Engineer: The target is an NADPH-dependent F420 reductase from Chloroflexota: MEGDVVVCSDHAAAKKIVMDLADQIKDLRGVDGGSLANAKYVEQITPLLVNINRIYKTHSSIKIVGI

The starting nanobody, numbered sequentially, is: QVQLQESGGGLVQAGGSLRLSCAASGTILSINATGWYRQAPGKERELVASITSDGSTKYADSVKGRFTISRDNAKNTVYLQMNSLKPEDTAVYYCAVLQPSEDDPGDLELYWGQGTQVTVSS

A model of the two together, with the target as the first chain:
Amino acid sequence: MEGDVVVCSDHAAAKKIVMDLADQIKDLRGVDGGSLANAKYVEQITPLLVNINRIYKTHSSIKIVGI
Amino acid sequence: QVQLQESGGGLVQAGGSLRLSCAASGTILSINATGWYRQAPGKERELVASITSDGSTKYADSVKGRFTISRDNAKNTVYLQMNSLKPEDTAVYYCAVLQPSEDDPGDLELYWGQGTQVTVSS
């Protein structure tokens, strides 16, 4: 598994736990996505990735460049 | 779904040892991370030690050299060996597992056990 996982939460302690554990998994990085209200933007990427996976017959992910 | 069961807690004298177990059941994926966290009364839950499915480990500075995390993949169990225990180690110890979602592999799910009490008397 390779890529960034954008974590959106209003609970700072829970967000930190998820991000810290994700960072320990090889080739995975947690990215702070801000408040829980921003989760809708991340969720909207999912059907795009599903369609891309069908086209390329793979399991795709995203990376945030510049951070 | 993953269910986590901690065991091995109890009352122990300072300088003693305990071994905690975190047994996972349900759908356990090959890529995951398991952490032991502890929470003393009036304090926030803090990382004690963590281990990834490929065996990489991390420890809080306060427990380095005294605690050892390990895993038995055949049993889906993660252990925390706690040596040279101090009264400051007194807390409820929780295990947590982070793994990809079955329904959305690009998403991660965090699971918690119910906790096990460790009490270190002076």

Analyst: All structures and outcomes here are computational predictions about the interface, not measurements.

Engineer: How does the nanobody mutant G35S+S50R+L108P compare with the start, our reference?

Analyst: In the reference, G35 grazes target L21, S50 hydrogen-bonds to target Q24, and L108 in CDR3 rests on the target's strand residues V5 and L28. The mutant ranks far lower and yields no reliable complex. Arginine may crowd Q24, or proline may distort the loop, but the effects can't be separated.

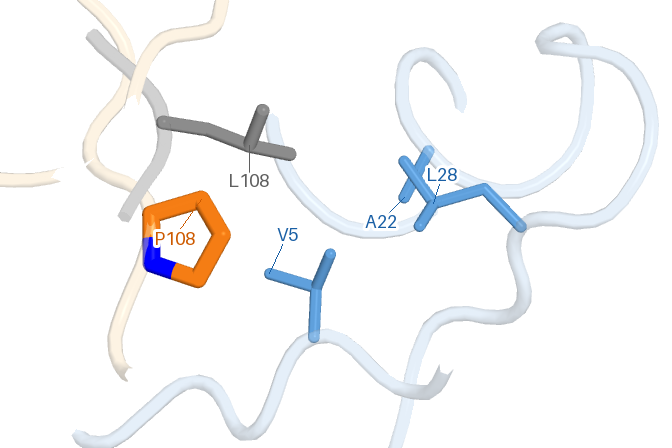
L108P beside target V5, A22 and L28, with the old side chain gray, the new one orange and target residues blue. Each close-up shows one of several predicted models, with close polar atoms joined by dashes; the text follows the consensus of the predictions, so the two can differ.

Engineer: What about T52S+P100L+G106P?

Analyst: T52 in CDR2 touches target Q24 and I25. In CDR3, P100 meets target M1 and G106 brushes target V5. Predicted binding is essentially unchanged, so the reference stays. L100 adds target L28 and P106 reaches M1, while S52 loses I25 and binder L108 leaves L28. Gains and losses may cancel.

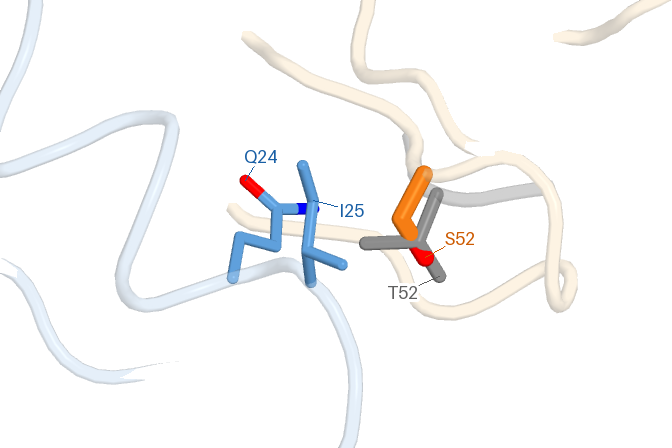
T52S with target Q24 and I25.

Engineer: And A33V+P100L+D107T?

Analyst: A33 in CDR1 lies against the target's L21 and I25, P100 touches its M1, and D107 has no consistent partner. This mutant is predicted to boost binding and becomes the reference. V33 keeps both contacts, L100 spans M1 and target L28, and T107 skims target T46, although binder L108 and L110 each lose a contact. Added nonpolar bulk plausibly helps, but P100L was also in the neutral mutant, so it can't take sole credit.

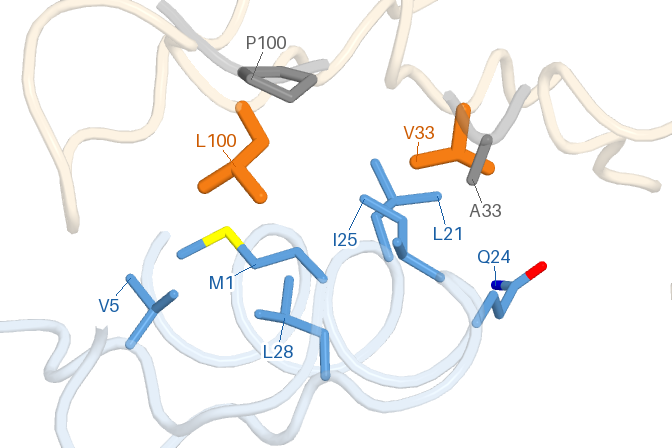
A33V and P100L among target M1, V5, L21, Q24, I25 and L28.

Engineer: Building on that, what does V33F+L98I do?

Analyst: V33 contacts target L21 and I25, and L98 in CDR3 sits on the target's helical L21 and A22. The pair is computed to be strongly unfavorable, with no dependable binding pose. Both replacements are hydrophobic, so shape is the likelier problem: phenylalanine is much larger than valine, and isoleucine branches closer to the backbone than leucine.

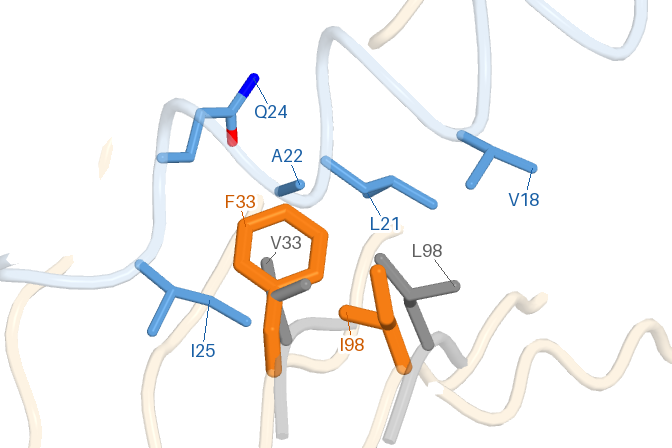
L98I and V33F near target V18, L21, A22, Q24 and I25.

Engineer: How does S50R+D103V fare?

Analyst: S50 makes its hydrogen bond to target Q24, while D103 only brushes target V50. The mutant ranks far lower, and its placement is uncertain. Both mutants containing S50R behave this way, which suggests that a long, charged side chain fits poorly here, though neither isolates it.

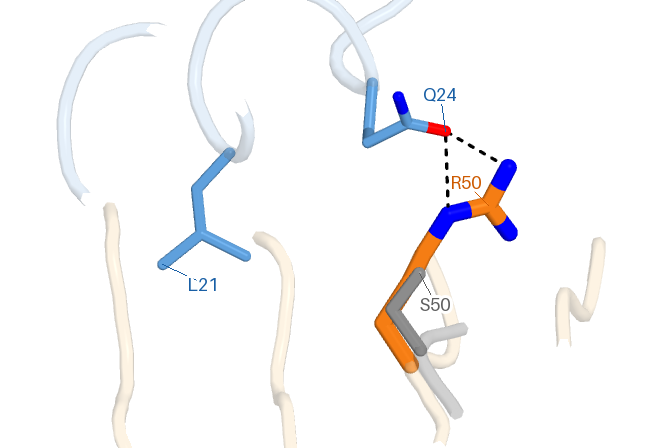
S50R beside target L21 and Q24.

Engineer: What happens with T52N+L100P+D103Q?

Analyst: T52 leans on target Q24, L100 covers target M1 and L28, and D103 lies at the edge of target V50. Predicted binding is sharply diminished, and no convincing complex forms. Proline probably gives up the reach to L28, but the starting design docked with P100, so the other replacements may contribute.

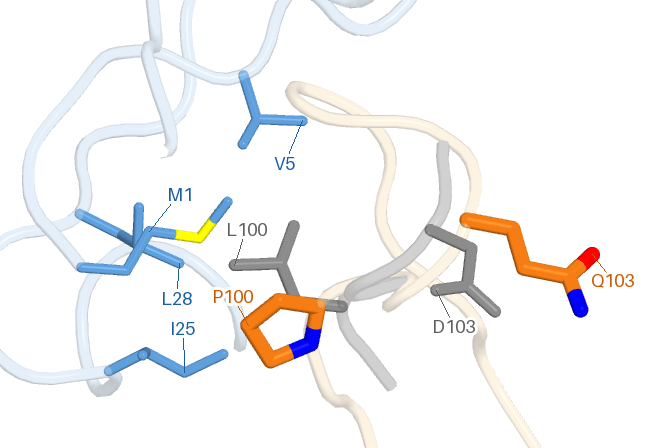
L100P and D103Q with target M1, V5, I25 and L28.

Engineer: And L98Q+L100S+G106N, all in CDR3?

Analyst: The two leucines cover the target's L21, A22, M1 and L28, and G106 just reaches its V5. This combination is computed to be highly unfavorable, leaving no trustworthy pose. A likely reason is that polar groups pay to shed water and find few hydrogen-bond partners on such a greasy surface.

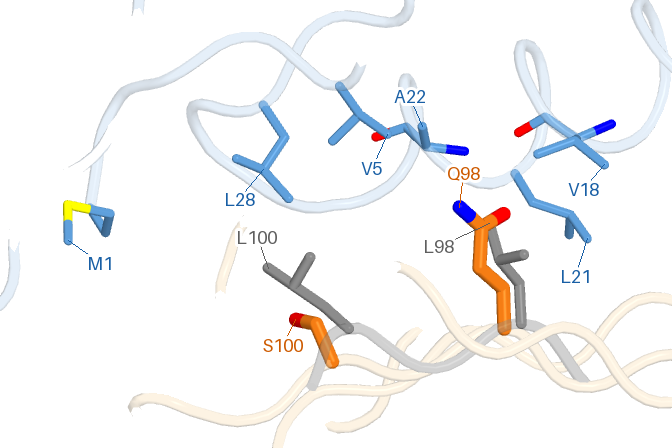
L98Q and L100S facing target M1, V5, V18, L21, A22 and L28.

Engineer: What does D104I+G106P do?

Analyst: D104 rests against target T46, and G106 has only its faint contact with target V5. The mutant ranks higher and is the new reference. I104 nestles against target L49, V50 and H59, while its backbone hydrogen-bonds to T46. P106 meets target M1, binder P105 gains T46, and binder L98 and L108 gain target V18, though binder V33 loses target L21. Isoleucine probably suits this largely nonpolar patch better than a charged aspartate, and proline may stiffen the loop. G106P also appeared in the neutral mutant, so its share is unclear.

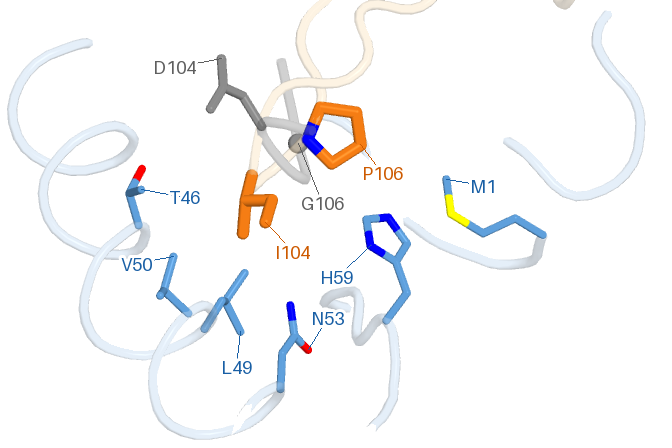
D104I and G106P with target M1, T46, L49, V50, N53 and H59.

Engineer: From there, how does K58L+L98N+I104Q compare?

Analyst: K58 in CDR2 lies along target Q24, L98 covers target V18, L21 and A22, and I104 occupies the patch around target L49 and V50. The replacements are predicted to diminish binding greatly, and the nanobody has no clear placement. Putting polar amides at two hydrophobic anchors is a plausible cause, and it obscures any effect of K58L.

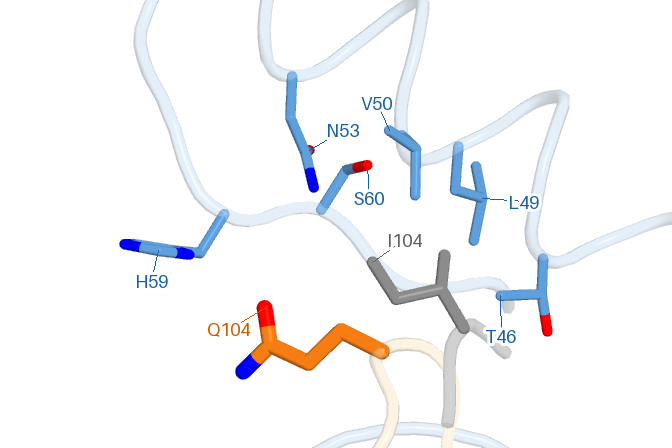
I104Q near target T46, L49, V50, N53, H59 and S60.

Engineer: What about V33P+L100R?

Analyst: V33 now touches target I25, and L100 bridges target M1 and L28. This mutant ranks far below the reference. P33 contacts I25 and target Q24, but R100 retains only L28, and binder I31 and K58 lose I25 and Q24 respectively. Proline may disturb the neighboring backbone, and arginine brings charge to a nonpolar site.

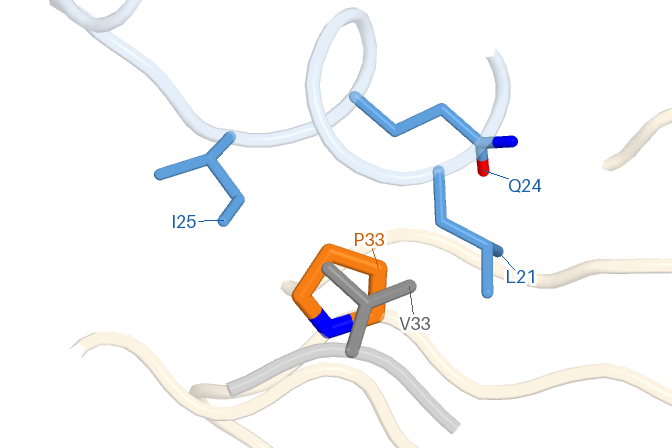
V33P with target L21, Q24 and I25.

Engineer: And P105T+P106Q?

Analyst: P105 sits on target T46 and L49, and P106 on target M1. Replacing them is computed to be unfavorable. T105 and Q106 make only glancing contacts, including with target L49, and binder I104 loses its backbone hydrogen bond to T46. The prolines may hold CDR3 in a shape that presents I104 well.

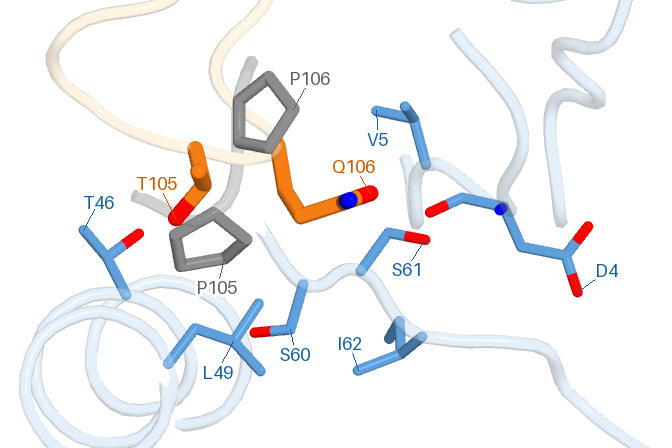
P105T and P106Q among target D4, V5, T46, L49, S60, S61 and I62.

Engineer: How does V33L+K58Y+L100A come out?

Analyst: V33 contacts the target's I25, K58 its Q24, and L100 its M1 and L28. The result is a large predicted loss of binding. L33 spreads across target L21, Q24 and I25, and Y58 keeps Q24, but A100 falls short of L28 and binder T52 loses Q24. Shortening position 100 may cost more than the new contacts return, or the larger residues may displace CDR2.

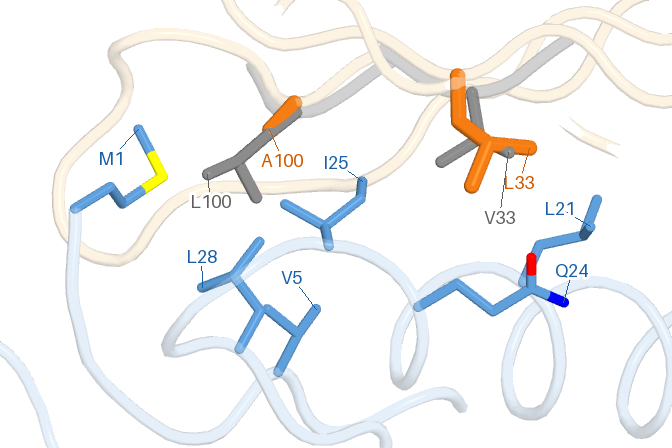
V33L and L100A with target M1, V5, L21, Q24, I25 and L28.

Engineer: What does L100F+I104V give?

Analyst: L100 lies on target M1 and L28, while I104 engages target T46, L49, V50 and H59. The mutant ranks much lower. F100 adds target V5, but V104 loses H59 and the hydrogen bond to T46, and binder L98, P105 and L110 each drop a contact. Valine may underfill its site, or the aromatic ring may shift the loop. Hydrophobicity alone seems insufficient.

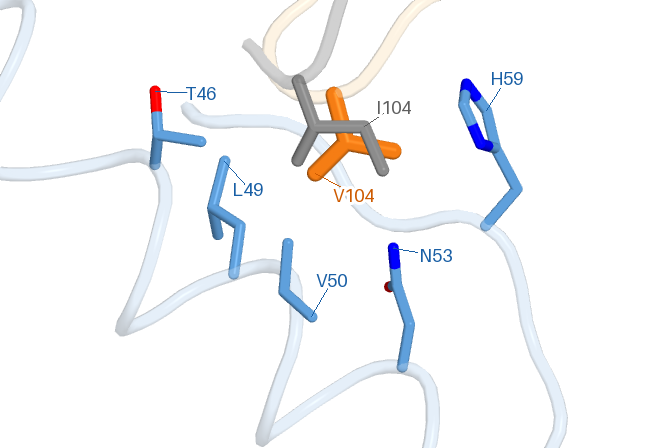
I104V beside target T46, L49, V50, N53 and H59.

Engineer: And V33A+I104D+P106G, which restores three starting residues?

Analyst: V33 touches target I25, I104 fills the patch around target L49 and V50, and P106 meets target M1. The reversion is predicted to diminish binding. A33 contacts both I25 and target L21, but D104 merely grazes target T46 and G106 leaves M1. Binder P105 gains a backbone hydrogen bond to T46, which apparently can't make up for the lost nonpolar packing.

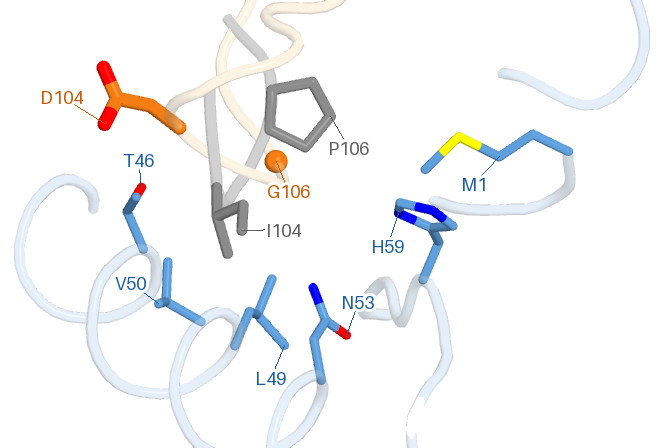
I104D and P106G with target M1, T46, L49, V50, N53 and H59.

Engineer: What happens with I104F+P105Y?

Analyst: These neighbors share target T46 and L49, and I104 also reaches target V50 and H59. The aromatic pair ranks lower. Y105 hydrogen-bonds to the backbone of target D4 and V6 and lies against target V42, I45, L49 and I62. F104 touches T46 and V50 but loses L49, H59 and the backbone hydrogen bond. The tyrosine's extensive contacts may not repay a poorer fit at 104 or the loss of proline's rigidity.

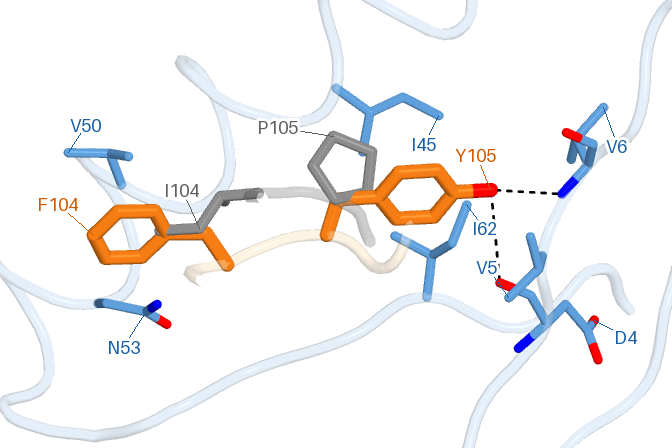
P105Y and I104F among target D4, V5, V6, I45, V50, N53 and I62.

Engineer: How about L98M+T107R?

Analyst: L98 covers target V18, L21 and A22, and T107 skims target V5. The mutant is computed to be unfavorable. M98 keeps all three partners and R107 forms a salt bridge with target E43, so the contacts don't explain the decline. Both side chains are more flexible and may cost more to fix in place.

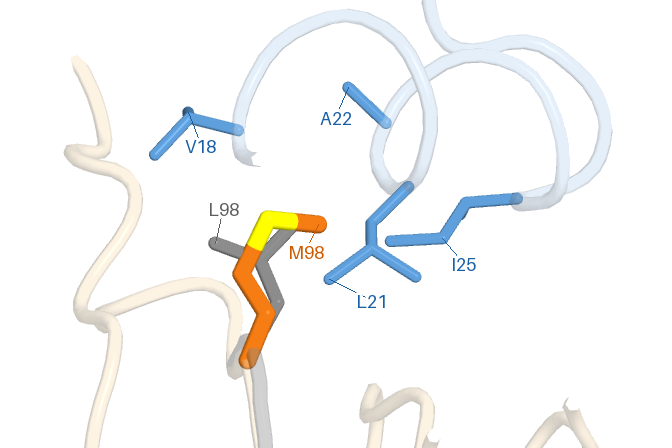
L98M with target V18, L21, A22 and I25.

Engineer: Which design ranks highest overall?

Analyst: The one carrying A33V+P100L+D104I+G106P+D107T. It ranks far above the start, with moderate confidence in its predicted interface. Its sequence is: QVQLQESGGGLVQAGGSLRLSCAASGTILSINVTGWYRQAPGKERELVASITSDGSTKYADSVKGRFTISRDNAKNTVYLQMNSLKPEDTAVYYCAVLQLSEDIPPTLELYWGQGTQVTVSS

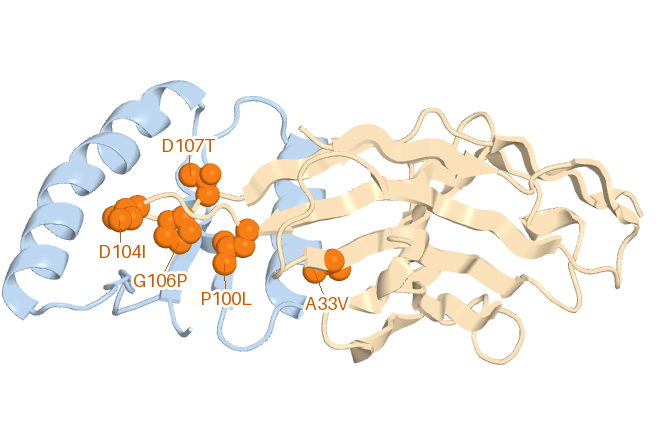
The whole final complex, with the target pale blue, the binder pale orange and side chains that differ from the start as orange spheres.

Engineer: So what does this target want from a binder?

Analyst: The predictions favor closely fitted aliphatic side chains, mostly in CDR3. They favor leucine at 98 on target V18, L21 and A22, leucine at 100 across target M1 and L28, and isoleucine at 104 on target L49, V50 and H59, with a backbone hydrogen bond to target T46. Prolines at 105 and 106 appear to support that arrangement.

Around this core, binder L108 covers target V5 and V18, and binder Y37, L110 and W112 gather on target I17. Binder I31 and a compact V33 meet target I25. Target Q24 takes a hydrogen bond from the binder's small, polar S50, with binder T52 and K58 alongside.

The predictions argue against polar or charged residues at 98, 100 and 104, arginine at 50, and bulky residues at 33. Even hydrophobic substitutes at the three anchors appear only in lower-ranking mutants, and an added salt bridge or hydrogen bond is no guarantee of better predicted binding. Because every mutant combines replacements, these preferences for individual positions remain inferences.